Student: The target is a bacterial rubrerythrin diiron-binding domain-containing protein: MSEQTKQLERLIEVIVRMIPKERQARDVYRDTAAWAPTEMTRILFEHLSLEEEKHESKLQAVLKILQKELAEAKKKSKS

The starting minibinder is: DDDDDIESLIELLLLLMKSIEREIKYLKILVKQMKKNGSPKTQRYFDSVFQFQIDQLEDKLKAIFDLLKNIKKKKS

Predicted structure:
Amino acid sequence: MSEQTKQLERLIEVIVRMIPKERQARDVYRDTAAWAPTEMTRILFEHLSLEEEKHESKLQAVLKILQKELAEAKKKSKS
Amino acid sequence: DDDDDIESLIELLLLLMKSIEREIKYLKILVKQMKKNGSPKTQRYFDSVFQFQIDQLEDKLKAIFDLLKNIKKKKS
């Protein structure tokens, strides 16, 4: 297994661990919005929850790129 | 093709860092507002829960920064 392949697997592992943390943050903001004391505060926490969804989408896109790069690296190293 | 994917990866990570930095800024402001206007029980809850959230976001920034350093080091 090449050093490039090992590096890509390590980067993928970092991204995979980050994705559930984004979901946890989204849920914390959504739960807080549900019992927020003012409408302004509720709206702002709902906005933060939606931003965490956007962060997860970006991490999913990063993950797909890294997985594609890993597959290509494995093909090159087997030759 | 690989260079295009690496450039896309860098761009996505930079956009994510910028968004997380903005989120930390907004969250600190919101926590301050909630503490000013909340009951003592609500204030204690927000101190513990949202300080943890801020710490988690700062850890994410550090992890993304380290990823970018590794990607740029490989490219150079």
């Amino acid at each position: 297994m090449s050093e490039q392949t090992k590096q890509l697997e390590r980067l993928i592992e970092v991204i995979v661990r980050m994705i559930p943390k984004e979901r946890q943050a989204r849920d914390v903001y959504r739960d807080t919005a549900a019992w927020a004391p003012t409408e302004m505060t509720r709206i702002l926490f709902e906005h933060l929850s939606l931003e965490e969804e956007k962060h997860e989408s970006k991490l999913q896109a990063v993950l797909k790129i890294l997985q594609k790069e890993l597959a290509e690296a494995k093909k090159k190293s087997k030759s | 093709d690989d260079d295009d994917d690496i450039e896309s990866l860098i761009e996505l990570l930079l956009l994510l860092m910028k968004s997380i930095e903005r989120e930390i800024k907004y969250l600190k402001i919101l926590v301050k507002q909630m503490k000013k206007n909340g009951s003592p029980k609500t204030q204690r809850y927000f101190d513990s829960v949202f300080q943890f959230q801020i710490d988690q976001l700062e850890d994410k920034l550090k992890a993304i920064f380290d990823l970018l350093k590794n990607i740029k080091k490989k490219k150079s």

Tutor: All structures and outcomes here are computed predictions, not assay measurements.

Student: The first trial makes the binder replacements Y45->R and K74->L. Y45 rests against target W35, and K74 against target Q4. What happens?

Tutor: The pair is predicted to improve binding and is kept. R45 still meets W35, while L74 grazes target Q4, Q7, L8 and L11. Binder K60 gains a salt bridge to target E52. Neither replacement can be credited alone.

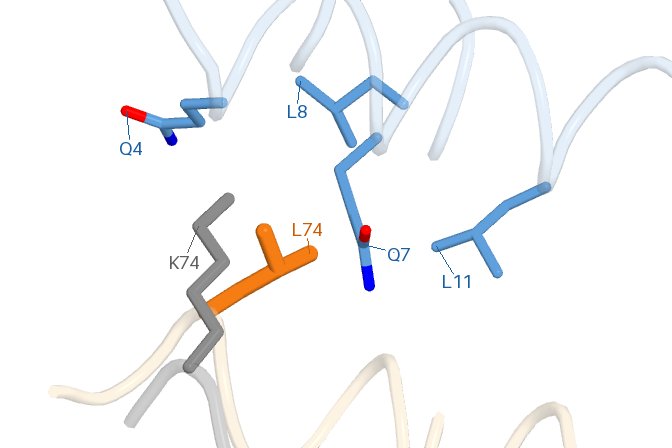
K74->L is shown with the old side chain gray, the new one orange, and target Q4, Q7, L8 and L11 blue. Each close-up shows one of several predicted models, with close polar atoms joined by dashes; some don't hold up in repeat predictions, and the text doesn't count them.

Student: What about L9->F, where leucine lies against target V62, I65 and L66?

Tutor: Predicted affinity is far lower than for the best design so far, and no reliable pose emerges. The ring is probably too bulky for this hydrophobic patch.

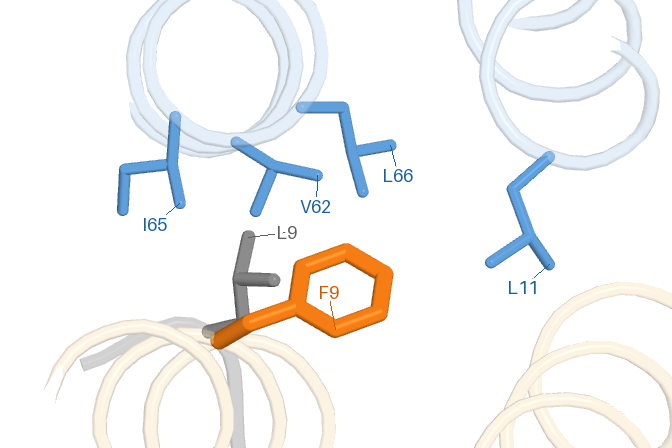
L9->F is shown near target V62, I65 and L66.

Student: Binder N70 hydrogen-bonds to target Q7 and touches target L11. How does N70->G fare?

Tutor: Predicted affinity is about the same, so N70 stays. Glycine bonds to Q7 through its backbone, which may make the side chain dispensable.

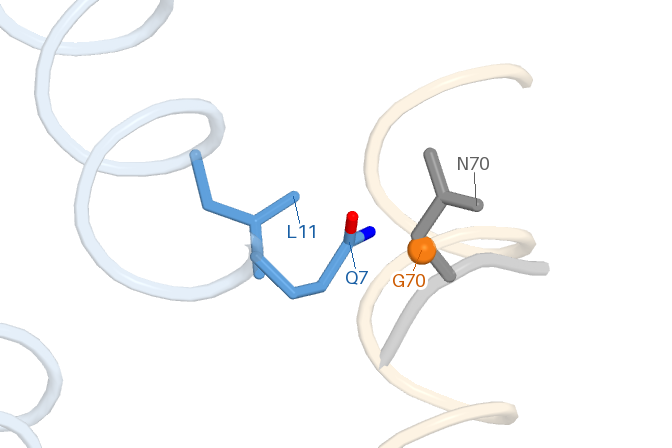
N70->G is shown beside target Q7 and L11.

Student: And L74->Q, at the leucine that grazes target Q4, Q7, L8 and L11?

Tutor: It is inferior by the score. Glutamine only brushes Q4 and L8. A nonpolar residue may suit the nearby leucines, though such light contacts explain little.

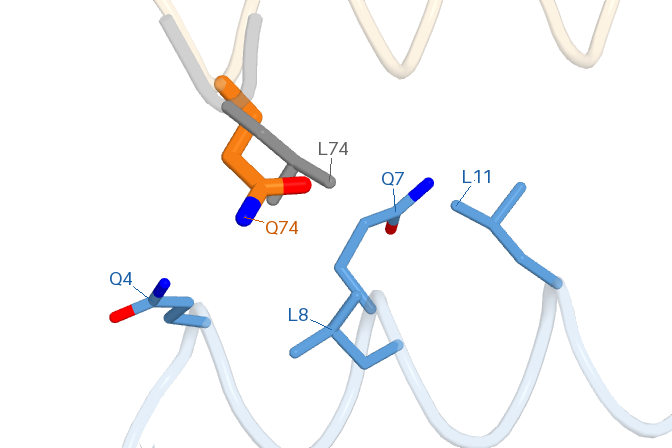
L74->Q is shown with target Q4, Q7, L8 and L11.

Student: Binder S19 nestles against target H55 and hydrogen-bonds to it. What does S19->T do?

Tutor: It is predicted to impair binding. The bond survives but the packing is lost, perhaps because the added methyl prevents a close fit.

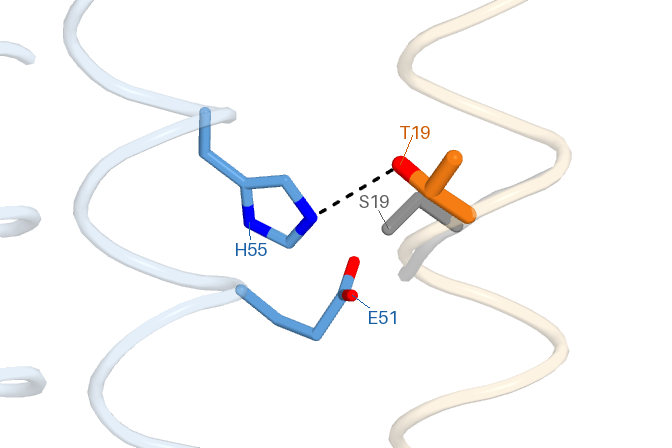
S19->T is shown beside target E51 and H55.

Student: Next are F50->L and K60->N. F50 touches target Y29, T32 and F45, and K60 forms salt bridges with target E22 and E52.

Tutor: The design is about level by the score and is not kept. L50 retains only F45, while N60 hydrogen-bonds to E22 and meets target M18. New contacts from binder T42 and F46 may offset the losses.

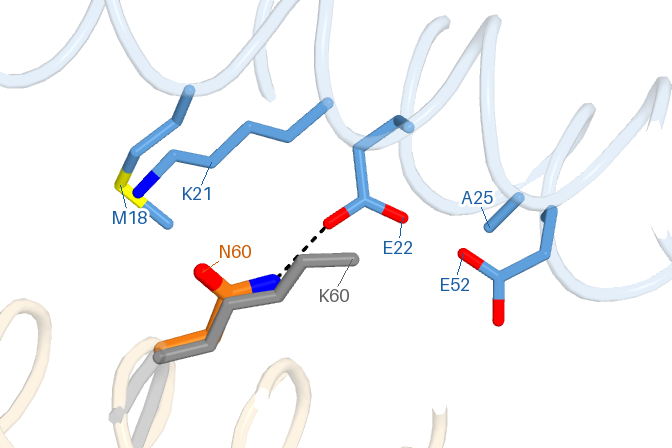
K60->N is shown with target M18, E22 and E52.

Student: What if S19->N comes with F50->I, changing the serine on target H55 and the ring on target Y29, T32 and F45?

Tutor: This is expected to be a weaker binder. N19 loses the hydrogen bond, and I50 keeps only F45. Either loss could be responsible.

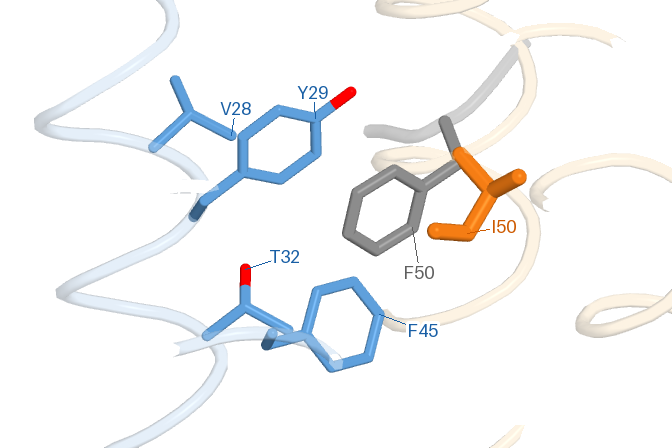
F50->I is shown with target Y29, T32 and F45.

Student: And S19->T with M34->V? The serine bonds to target H55, and the methionine touches target P37 and T41.

Tutor: Together they are predicted to destabilize the complex. T19 only skims target E51 and H55, and V34 has no lasting contact. Threonine was unfavorable alone, so valine's share is unclear.

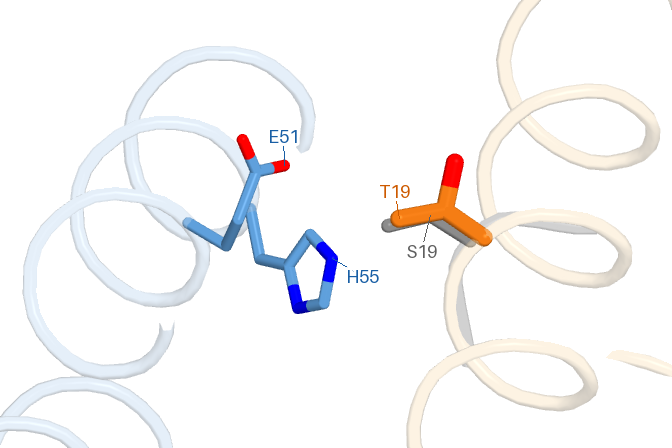
S19->T is shown near target E51 and H55.

Student: Binder E23 touches and hydrogen-bonds to target Y29, close to target E52. What comes of E23->M?

Tutor: Predicted affinity is higher, making this the best design so far. Methionine lies along target Y29, L48, E51, E52 and H55. Broader packing and relief of charge repulsion probably outweigh the lost bond.

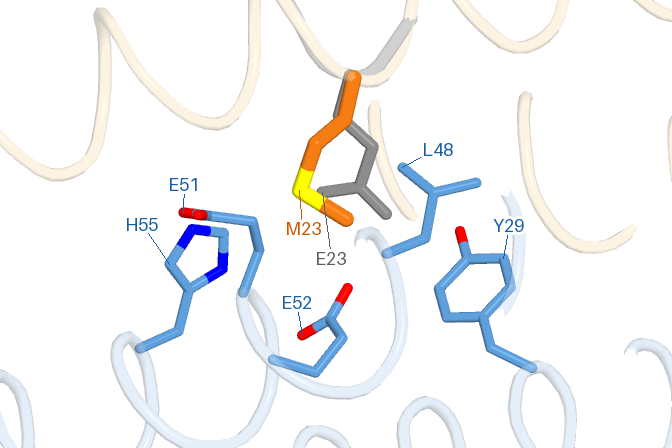
E23->M is shown among target Y29, L48, E51, E52 and H55.

Student: Binder S19 now hydrogen-bonds to both E51 and H55 of the target. How does S19->T do here?

Tutor: It is far inferior by the score. Threonine keeps only the H55 bond. With two polar partners, the serine apparently has more to lose.

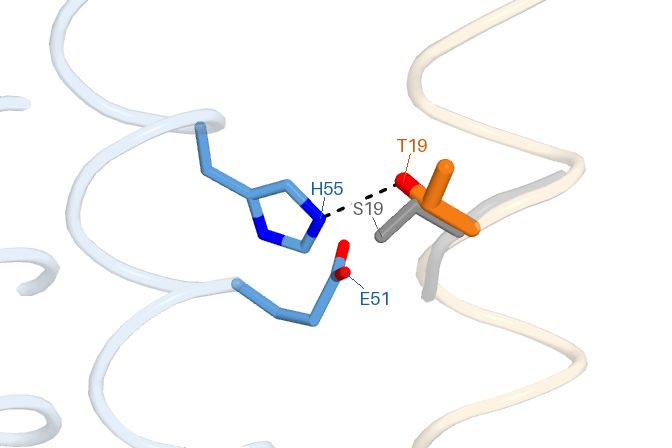
S19->T is shown with target E51 and H55.

Student: What about M23->L with R45->D? M23 spans target Y29, L48, E51, E52 and H55, and R45 leans on target W35.

Tutor: They are predicted to impair binding greatly. Leucine misses Y29 and E52, and aspartate makes no steady contact. Both may be too short, but their effects cannot be separated.

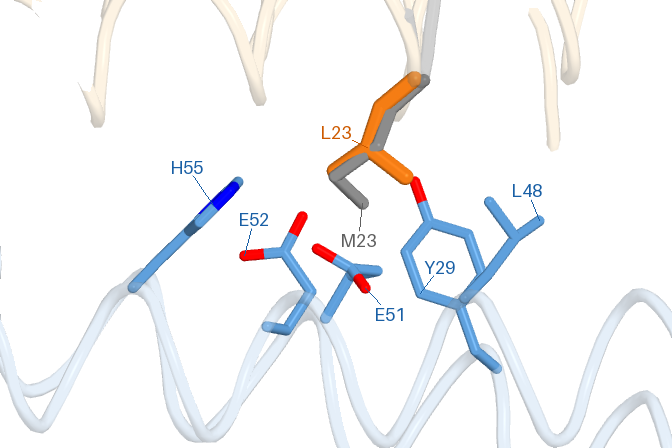
M23->L is shown among target Y29, L48, E51, E52 and H55.

Student: Then M23->V changes that same methionine, alongside L12->V, whose leucine touches target K58, A61 and V62.

Tutor: This is expected to be a much weaker binder. V23 reaches only target L48, and V12 loses A61. The smaller side chains likely leave the interface underfilled.

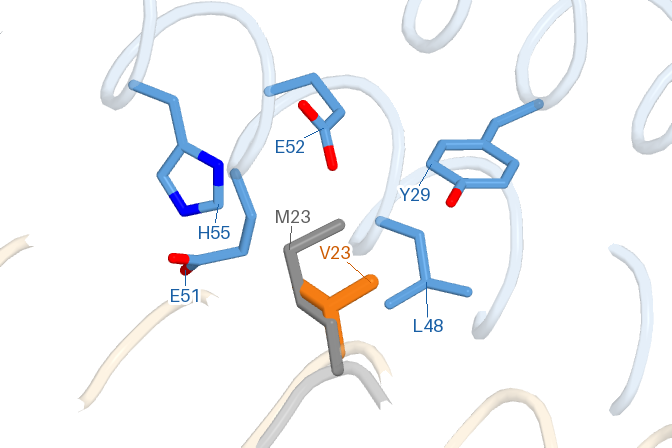
M23->V is shown with target Y29, L48, E51, E52 and H55.

Student: How about S19->Y, at the serine bonded to target E51 and H55?

Tutor: It is predicted to destabilize the complex severely, and the binder cannot be placed with confidence. This site probably has no room for a ring.

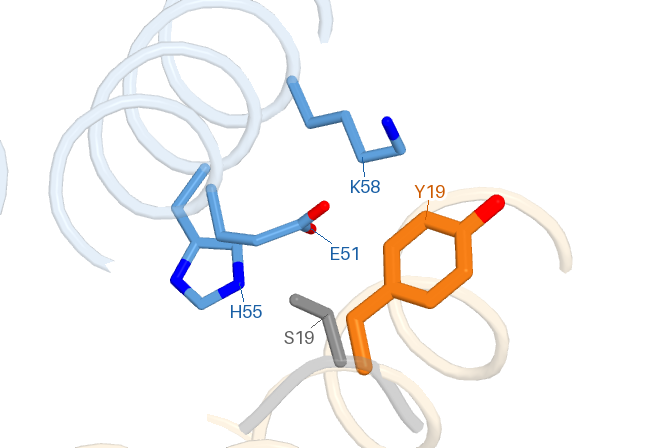
S19->Y is shown near target E51, H55 and K58.

Student: Binder D5 touches target I65 and forms a salt bridge with target K68, near the like-charged target E69. What does D5->Y do?

Tutor: Predicted affinity hardly moves, so D5 stays. Tyrosine rests on I65 and E69. Losing both an attraction and a repulsion may even out.

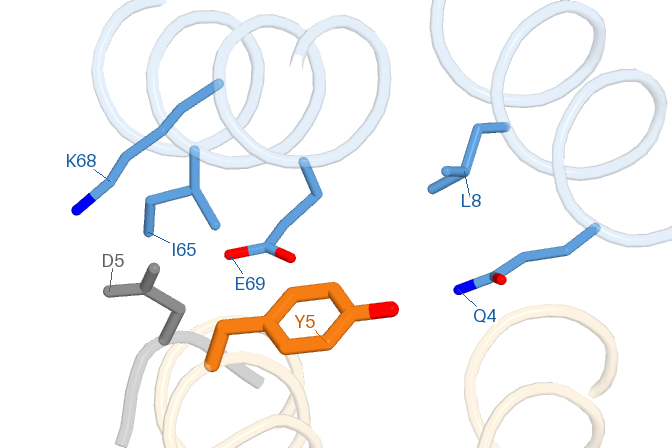
D5->Y is shown beside target I65, K68 and E69.

Student: Next come L57->F and L67->A. L57 grazes target Y29 and E52, while L67 sits against target V14 and I15.

Tutor: The pair is inferior by the score. F57 settles onto Y29 and E52, but A67 merely brushes target L11. Lost hydrophobic contact at 67 may outweigh anything the ring adds, though neither is tried alone.

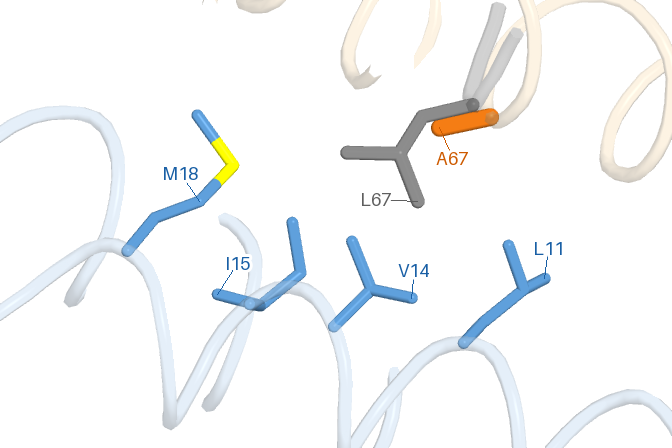
L67->A is shown with target L11, V14 and I15.

Student: And L16->I, where leucine contacts target H55, K58 and L59?

Tutor: Predicted affinity is much higher, and I16 is carried forward. It touches the same three residues, while binder L13 regains target V62. Branching nearer the backbone may fit better, but the contacts do not explain so large a gain.

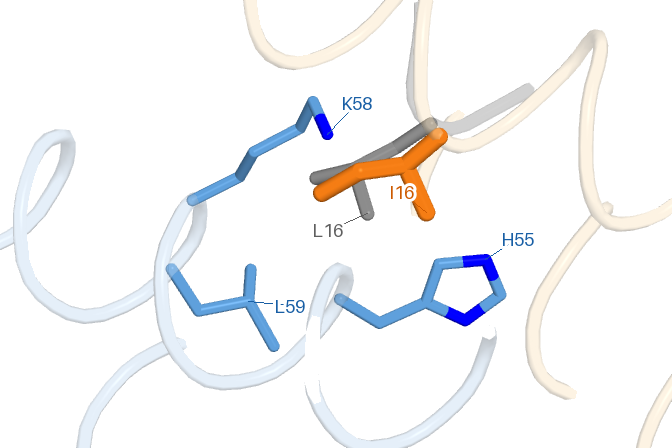
L16->I is shown against target H55, K58 and L59.

Student: What does D5->N do to the aspartate beside target I65, K68 and E69?

Tutor: Predicted binding is essentially unchanged, so it is not kept. Asparagine holds on to I65 and swaps the K68 salt bridge for a hydrogen bond to E69, seemingly an even trade.

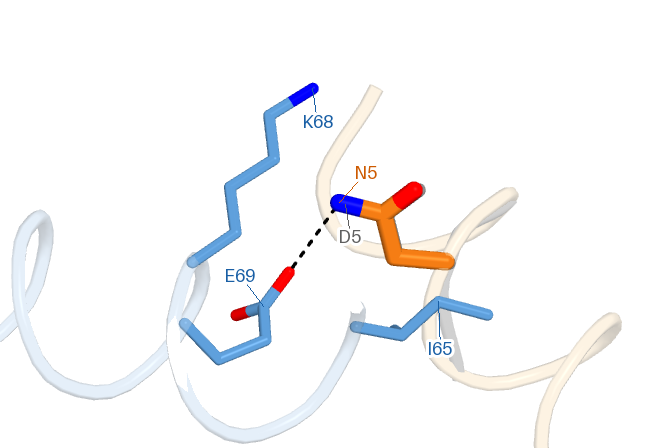
D5->N is shown beside target I65, K68 and E69.

Student: And the same D5->N with Q53->G, where glutamine touches target V28 and Y29?

Tutor: The pair is predicted to stabilize the complex, and both are kept. N5 again bonds to target E69, G53 hardly reaches Y29, and binder Q33 gains target M40 and T41, although binder M23 loses target Y29 and H55. Since D5->N alone was neutral, the gain seems to need glycine, which may let the helices settle differently.

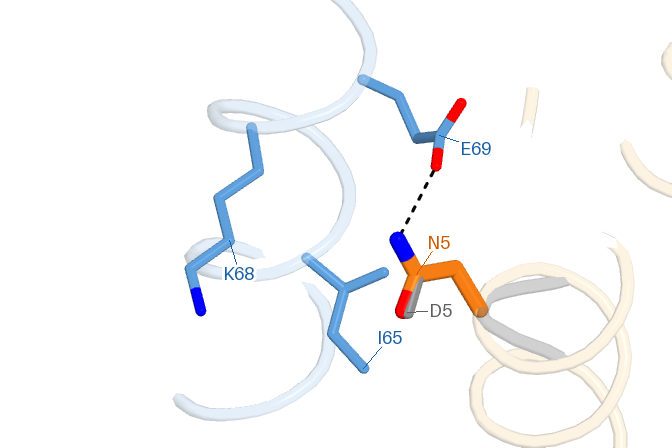
D5->N is shown with target I65, K68 and E69.

Student: Which design is best overall?

Tutor: The one carrying D5->N, L16->I, E23->M, Y45->R, Q53->G and K74->L. It has a confidently modelled interface and is expected to be a far stronger binder than the start: DDDDNIESLIELLLLIMKSIERMIKYLKILVKQMKKNGSPKTQRRFDSVFQFGIDQLEDKLKAIFDLLKNIKKLKS

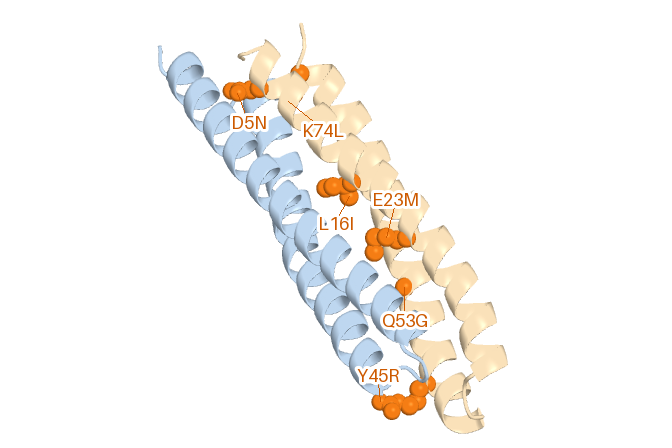
The final complex is shown with the target pale blue, the binder pale orange, and side chains that differ from the start as orange spheres.

Student: So what does this target want from a binder?

Tutor: On the binder's first helix, the predictions favor closely fitted nonpolar side chains: L9 and L12 around target V62, I16 against target H55, K58 and L59, and a long, uncharged M23 beside target L48, E51 and E52. Between them, they favor a small serine at 19, bonding to target E51 and H55.

On the second helix, they favor R45 on target W35, L67 on target V14 and I15, L74 near target L8, and glycine at 53, though this evidence comes mostly from paired replacements. Binder positions 5 and 70 appear tolerant. The predictions argue against a ring at 9, anything larger than serine at 19, an acid at 23, and probably shorter side chains at 12, 23, 45 and 67.